Interviewer: The target is an AsnC family transcriptional regulator: MSQKIADPIDRRILRELSADARITNNELAERVGLSASACLRRLRRLEELGVIKGYSAIIDPAFEGWTMTALASVRLSRQHDDEIRMFEAAVLDWAEVLECHLVTGSRDYMLKIMCGGLDDYERFIKEKIAKLKCVDTIETSFVMNTIKARRI

The starting minibinder is: MEEEPPRMTLRYKREGDKIIPLKAKFDERMRKILRRMAKRKFGVEVNPEEAPMVKTKKGEGALLLDMGDKVYVLMWSRKKGKFVIERFKKSEIQ

Structure prediction before any mutation:
Amino acid sequence: MSQKIADPIDRRILRELSADARITNNELAERVGLSASACLRRLRRLEELGVIKGYSAIIDPAFEGWTMTALASVRLSRQHDDEIRMFEAAVLDWAEVLECHLVTGSRDYMLKIMCGGLDDYERFIKEKIAKLKCVDTIETSFVMNTIKARRI
Amino acid sequence: MEEEPPRMTLRYKREGDKIIPLKAKFDERMRKILRRMAKRKFGVEVNPEEAPMVKTKKGEGALLLDMGDKVYVLMWSRKKGKFVIERFKKSEIQ
């Protein structure tokens, strides 16, 4: 895991999988210049080492009716350990929240929230965030357009 | 190309057991965009620094201009996936 040397074959494997995770092992092996068995061994090792963190489908949020992205900055009124734990635990359960970050600055958290419009957002605020007494203020900016959203 | 992106913000503040929505606020760049949108679509002038949130038959939006019998509201269009300005009779909003 602390090994940082450039292994050109491992790097090619990672690039191919990043472009198409449904590539077959046989085709991957051919592209990187390995036998199928050698390729599979390298792949398994990269997974075991945690270099490959996992696989998932990239799903269009419109399927859920989620066409609007909100970036919400949240300030807690009290920052005792119990209140922090309660807020973070609740956020983990909310499907609408795609990201939650503890941030530096005048706010405590930044949330990335998906919803179907201003009605849905107001409902989310009232039915979920507002139930948490530790939340004092929320300041939300709405995404007009996403210019870039690349993963590594 | 402008230095900062246009910004519409909504603030919510806890008052007792409830979190209360405040008026939407628009920076100068957003106001410029709203003026162009309203003029192009309806031939009207808008220049709000802030706007109350209202309910319409098409959903929630920010009230940009009240002309007595007609009102102009900034709304999210689920179909188009973007903000749009719509016109309503004043009797149709809450």

Designer: Every structure and binding outcome here is predicted, not measured.

Interviewer: Could p.Lys13Ala boost the binder's predicted affinity?

Designer: No, it is predicted to reduce binding, so the starting design remains the incumbent. Lys13, on the binder's first strand, forms a salt bridge with target Asp136 and rests against Thr137. Alanine lacks that charge and reach, which may explain why the mutant cannot be placed reliably.

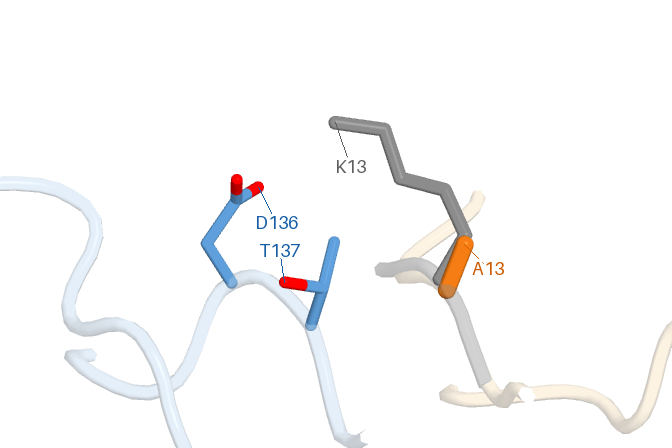
Binder p.Lys13Ala, with the old side chain gray, the new orange, and target Asp136 and Thr137 blue. Here and below, any dashes link polar atoms that lie close in one sampled model; the text goes by what most predictions agree on, which may be fewer bonds.

Interviewer: Characterise the outcome of p.Leu10Ile.

Designer: Improved predicted binding, making this the incumbent. Either first-strand residue pairs backbones with target Thr140 and lies against Phe142. Binder Tyr12 and Ile19 gain contacts with target Glu122 and Ile138, respectively. Isoleucine's beta-branching favors strands and may steady this one.

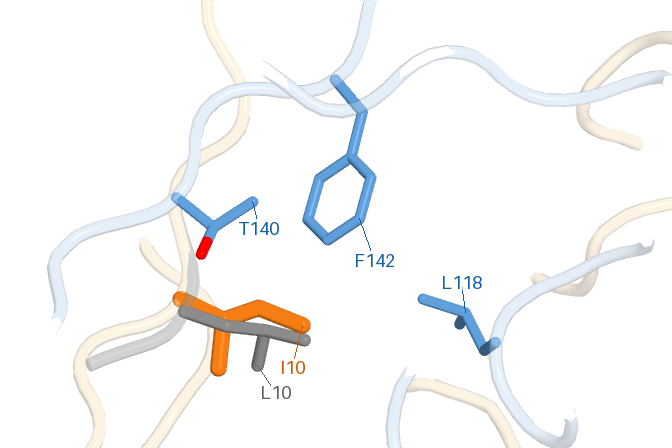
Binder p.Leu10Ile beside target Leu118, Thr140 and Phe142.

Interviewer: Would it bind better or worse after p.Arg7Ser with p.Glu60Met?

Designer: Better, by prediction, and both carry forward. Loop position 7 loses its hydrogen bond to target Ser141. On the fourth strand, methionine keeps a backbone hydrogen bond to target Asp119 while removing a negative charge beside Asp119 and Glu122. Less repulsion is plausible, but neither substitution appears alone.

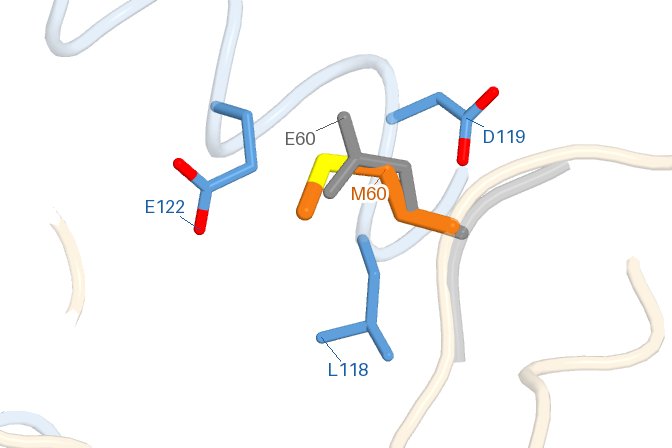
Binder p.Glu60Met beside target Leu118, Asp119 and Glu122.

Interviewer: Would p.Arg14Tyr with p.Phe83Met disrupt binding?

Designer: Yes, severely in the model, which finds no convincing complex. The incumbent's first-strand Arg14 hydrogen-bonds to the target backbone at Ala130, Leu132 and Val135, while its sixth-strand Phe83 nestles against target Leu118, Phe142 and Met144. Either loss could matter.

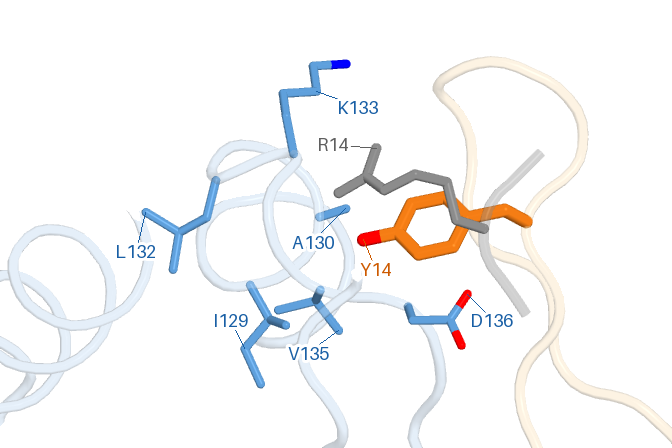
Binder p.Arg14Tyr near target Ala130, Leu132 and Val135.

Interviewer: Does p.Ile20Leu weaken or strengthen the grip?

Designer: Neither, the predicted grip is essentially unchanged, and the incumbent stays. Neither residue at this second-strand position steadily engages the target. New contacts from binder Met8 to target Phe142 and binder Thr9 to target Thr140 bring no evident benefit.

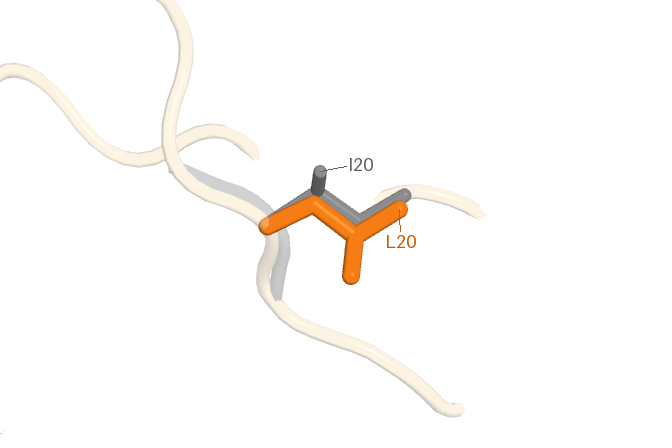
Binder p.Ile20Leu, with no target residue close enough to draw.

Interviewer: Could p.Ile10His with p.Gly61Pro boost the modelled affinity?

Designer: No, predicted binding falls sharply, leaving no trustworthy arrangement. Histidine brings polarity where isoleucine meets target Phe142. Proline replaces a glycine that just grazes target Leu118, and may distort the binder's fourth strand. Their effects cannot be separated.

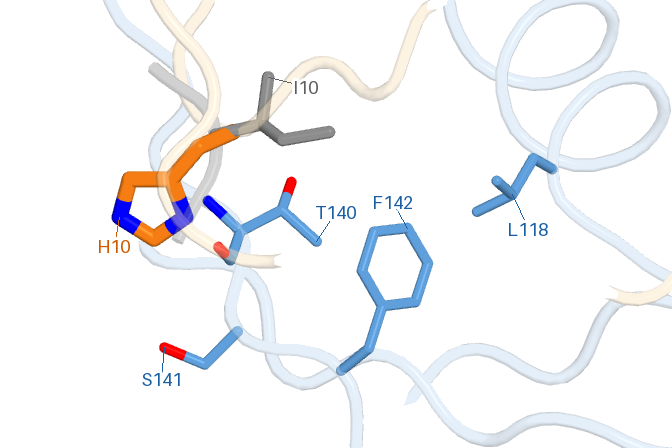
Binder p.Ile10His near target Leu118, Thr140, Ser141 and Phe142.

Interviewer: Characterise the outcome of p.Ile10Leu with p.Met60Lys.

Designer: Impaired binding is predicted. Lys60 gains a salt bridge with target Glu122, and Leu10 keeps isoleucine's contacts, but binder Ile19 loses target Ile125, Ile129 and Ile138. Because the mutant also undoes the earlier gain at position 10, lysine cannot take the blame alone.

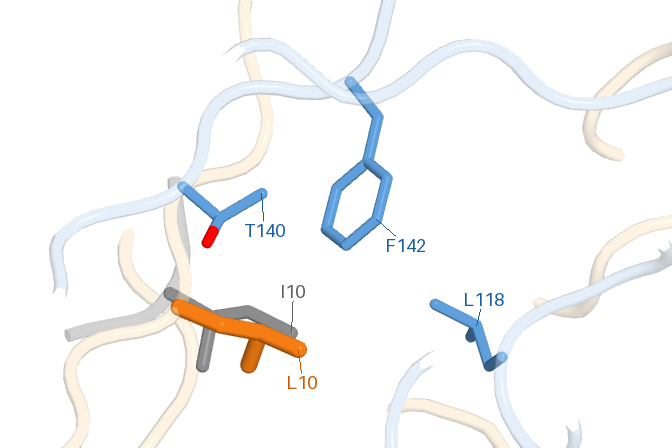
Binder p.Ile10Leu beside target Leu118, Thr140 and Phe142.

Interviewer: Would binding be better or worse after p.Ile19Val with p.Trp76Tyr?

Designer: Worse, the model suggests. On the second strand, the shorter valine retains target Ile125 and Ala130 but loses Ile129, Val135 and Ile138. On the fifth, tyrosine keeps tryptophan's partners and adds hydrogen bonds to the target backbone at Thr67 and Met68. Lost hydrophobic contact may outweigh those bonds.

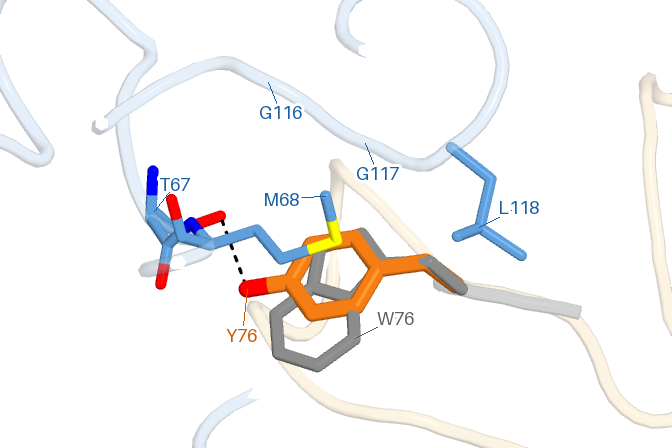
Binder p.Trp76Tyr beside target Thr67, Met68, Gly116 and Gly117.

Interviewer: Would p.Ile10Leu with p.Met60Glu disrupt binding?

Designer: Yes, predicted binding suffers. Leu10 keeps the same partners, but Glu60 loses the hydrogen bond to target Asp119 and returns a negative charge beside Glu122. Binder Ile19 again parts from the target's isoleucines. Both reversions may contribute.

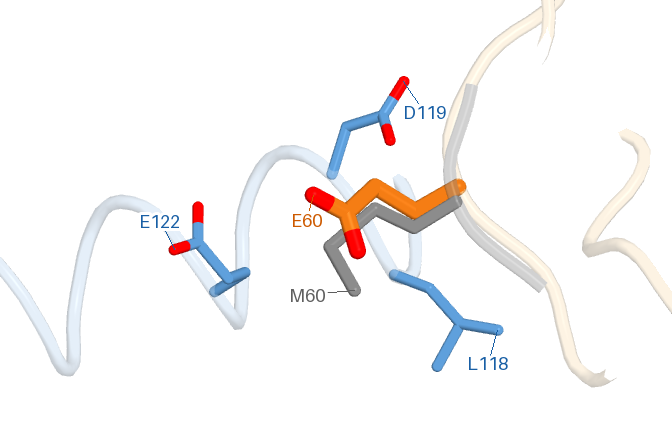
Binder p.Met60Glu beside target Leu118, Asp119 and Glu122.

Interviewer: Does p.Leu74Ala with p.Phe83His weaken or strengthen the grip?

Designer: Weakens it, by prediction. Histidine gives up phenylalanine's hydrophobic contacts with target Leu118, Phe142 and Met144, and binder Trp76 loses target Thr67. Fifth-strand position 74 has no lasting target contact either way, so any effect there is probably indirect.

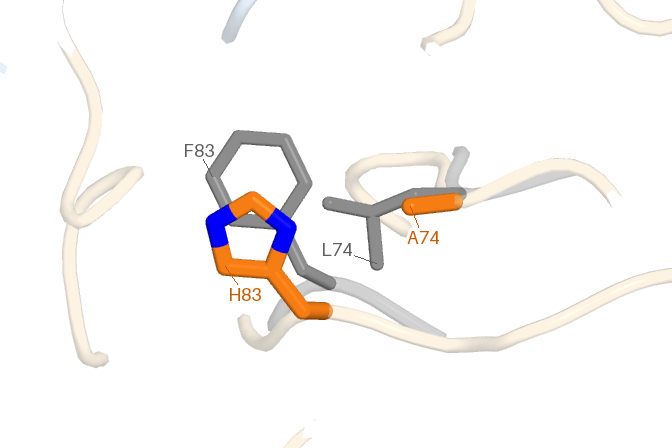
Binder p.Phe83His and p.Leu74Ala, with the old binder overlaid on the new pose and no target residue close enough to draw.

Interviewer: Could p.Arg14Tyr with p.Arg78Asn boost the computed affinity?

Designer: No, binding is expected to fall. Of Arg14's target partners, tyrosine keeps only Ala130. In a binder loop, Asn78 trades arginine's salt bridge with target Asp120 and hydrogen bond to Gly65 for bonds to Thr67 and Gly116. The thinner network at position 14 is one possible cause.

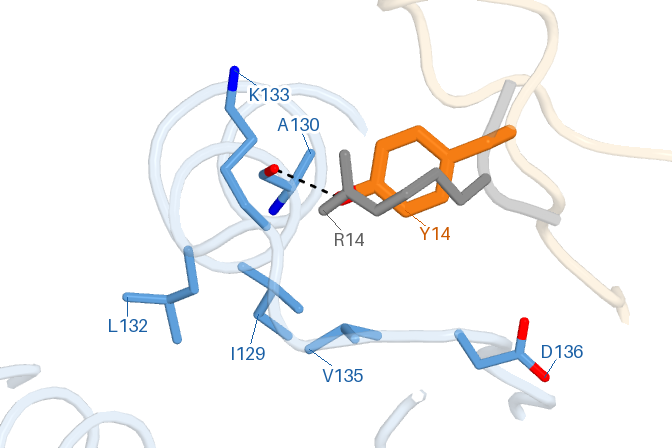
Binder p.Arg14Tyr near target Ala130, Lys133 and Asp136.

Interviewer: Characterise the outcome of p.Arg14Thr with p.Pro21Gly.

Designer: Impaired binding, as modelled. Threonine preserves backbone pairing with target Asp136 but loses the hydrogen bonds to Ala130 and Leu132. Binder Asp17 also loses its salt bridge with target Lys133. Pro21 only brushes target Glu122; glycine makes no steady contact and might loosen the second strand.

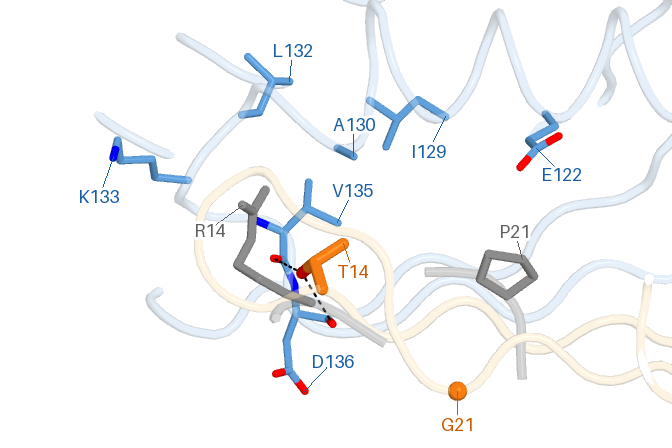
Binder p.Arg14Thr and p.Pro21Gly near target Glu122, Ala130, Val135 and Asp136.

Interviewer: Would it bind better or worse after p.Ile19Val with p.Arg78Phe?

Designer: Worse, according to the prediction. Valine again misses target Ile129, Val135 and Ile138. Phenylalanine lies against target Gly65, Thr67 and Gly116 but cannot form arginine's salt bridge. Both valine mutants point toward needing isoleucine's extra carbon, though neither isolates it.

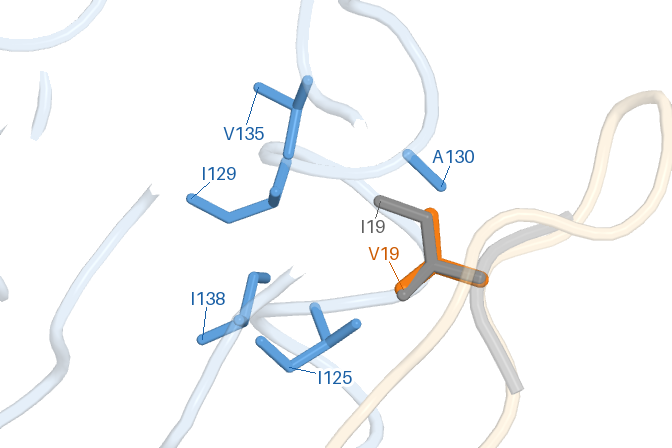
Binder p.Ile19Val among target Ile125, Ile129, Ala130, Val135 and Ile138.

Interviewer: Would p.Tyr12Lys with p.Arg14Asp disrupt binding?

Designer: Yes, predicted binding drops steeply, and no reliable complex emerges. First-strand Tyr12 sits against target Tyr121, Ile125 and Ile138 and hydrogen-bonds to Glu122. Lysine removes that ring, while aspartate cannot donate arginine's side-chain hydrogen bonds and may repel target Asp136.

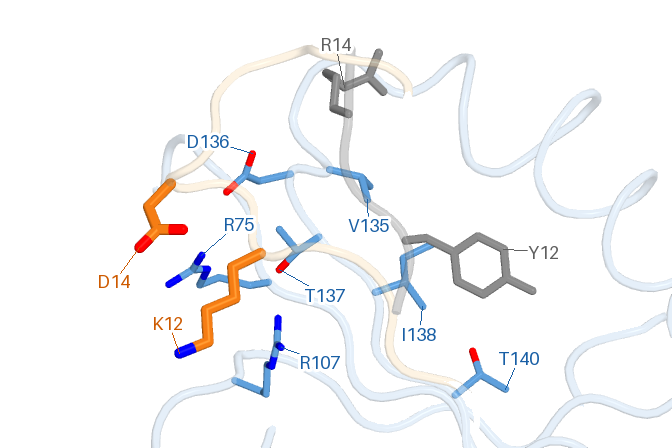
Binder p.Tyr12Lys and p.Arg14Asp, overlaid on the earlier pose, near target Val135, Asp136, Thr137 and Ile138.

Interviewer: Does p.Tyr12Arg weaken or strengthen the grip?

Designer: Weakens it greatly, in the model. Arginine keeps backbone pairing with target Ile138, still touches Ile125 and forms a salt bridge with Glu122, but loses the packing against Tyr121 and Ile138. Charge pairing seems a poor replacement for a ring on this largely hydrophobic patch.

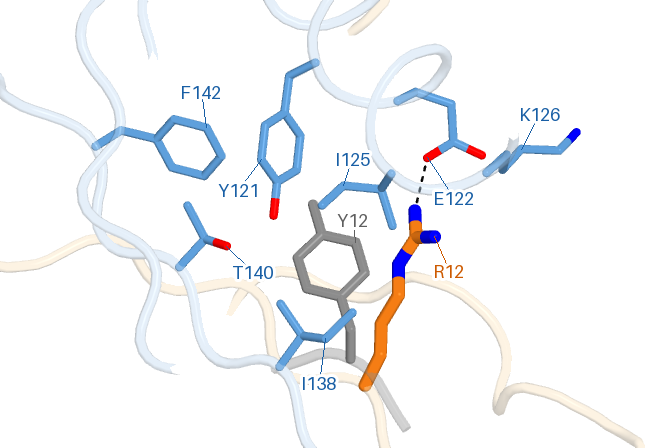
Binder p.Tyr12Arg among target Tyr121, Glu122, Ile125 and Ile138.

Interviewer: Could p.Met30Gln with p.Arg78Lys boost the modelled affinity?

Designer: Yes, it is predicted to boost binding greatly, and this mutant becomes the incumbent. Gln30, in the binder's first helix, touches target Met144 as methionine does. Lys78 loses arginine's bonds and only skims target Gly116 and Asp120, while binder Trp76 loses its hydrogen bond to target Thr67. Binder Glu4 and Ser7 now reach target Met144, and Ser7 hydrogen-bonds to the target's Phe142 backbone. These contacts don't readily explain so large a gain, or show which substitution drives it.

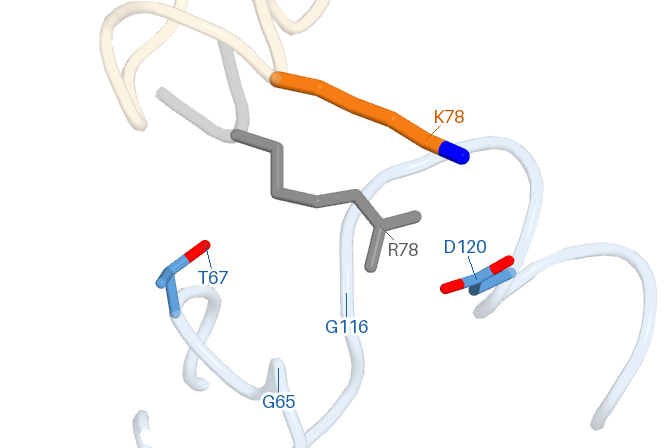
Binder p.Arg78Lys near target Gly65, Thr67, Gly116 and Asp120.

Interviewer: Which design is best overall?

Designer: That one, predicted to bind far better than the start. It carries p.Arg7Ser, p.Leu10Ile, p.Met30Gln, p.Glu60Met and p.Arg78Lys: MEEEPPSMTIRYKREGDKIIPLKAKFDERQRKILRRMAKRKFGVEVNPEEAPMVKTKKGMGALLLDMGDKVYVLMWSKKKGKFVIERFKKSEIQ

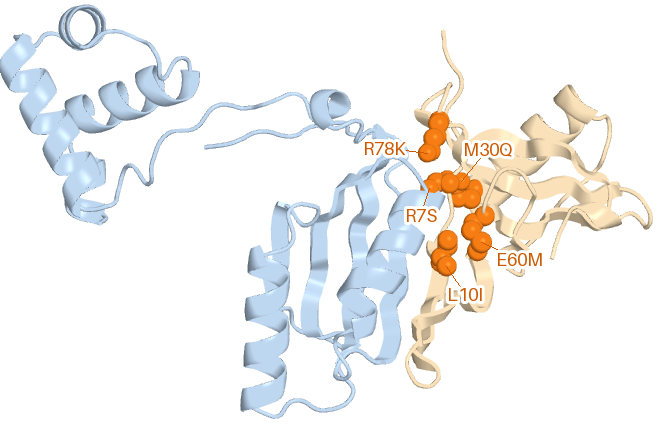
The final complex, with the target pale blue, the binder pale orange and changed side chains as orange spheres.

Interviewer: What does this target want from a binder?

Designer: The predictions favor a strand that pairs with the target backbone at Asp136, Ile138 and Thr140. Along it, they favor beta-branched Ile10 against target Phe142, aromatic Tyr12 against target Tyr121 and Ile125, positive Lys13 beside target Asp136, and Arg14 donating hydrogen bonds to the target backbone around Leu132.

Paired substitutions give less certain support to that arginine, to bulky hydrophobic residues at binder positions 19 and 83, and to uncharged Met60 beside the target's acidic Asp119 and Glu122. Binder Trp76 covers target Thr67 and Met68, while binder Gln30 and Lys78 are favored as a pair.

The predictions discourage positive charge at binder position 12, alanine at 13 and probably glutamate at 60. They also caution against giving up hydrophobic packing for an extra salt bridge or hydrogen bond.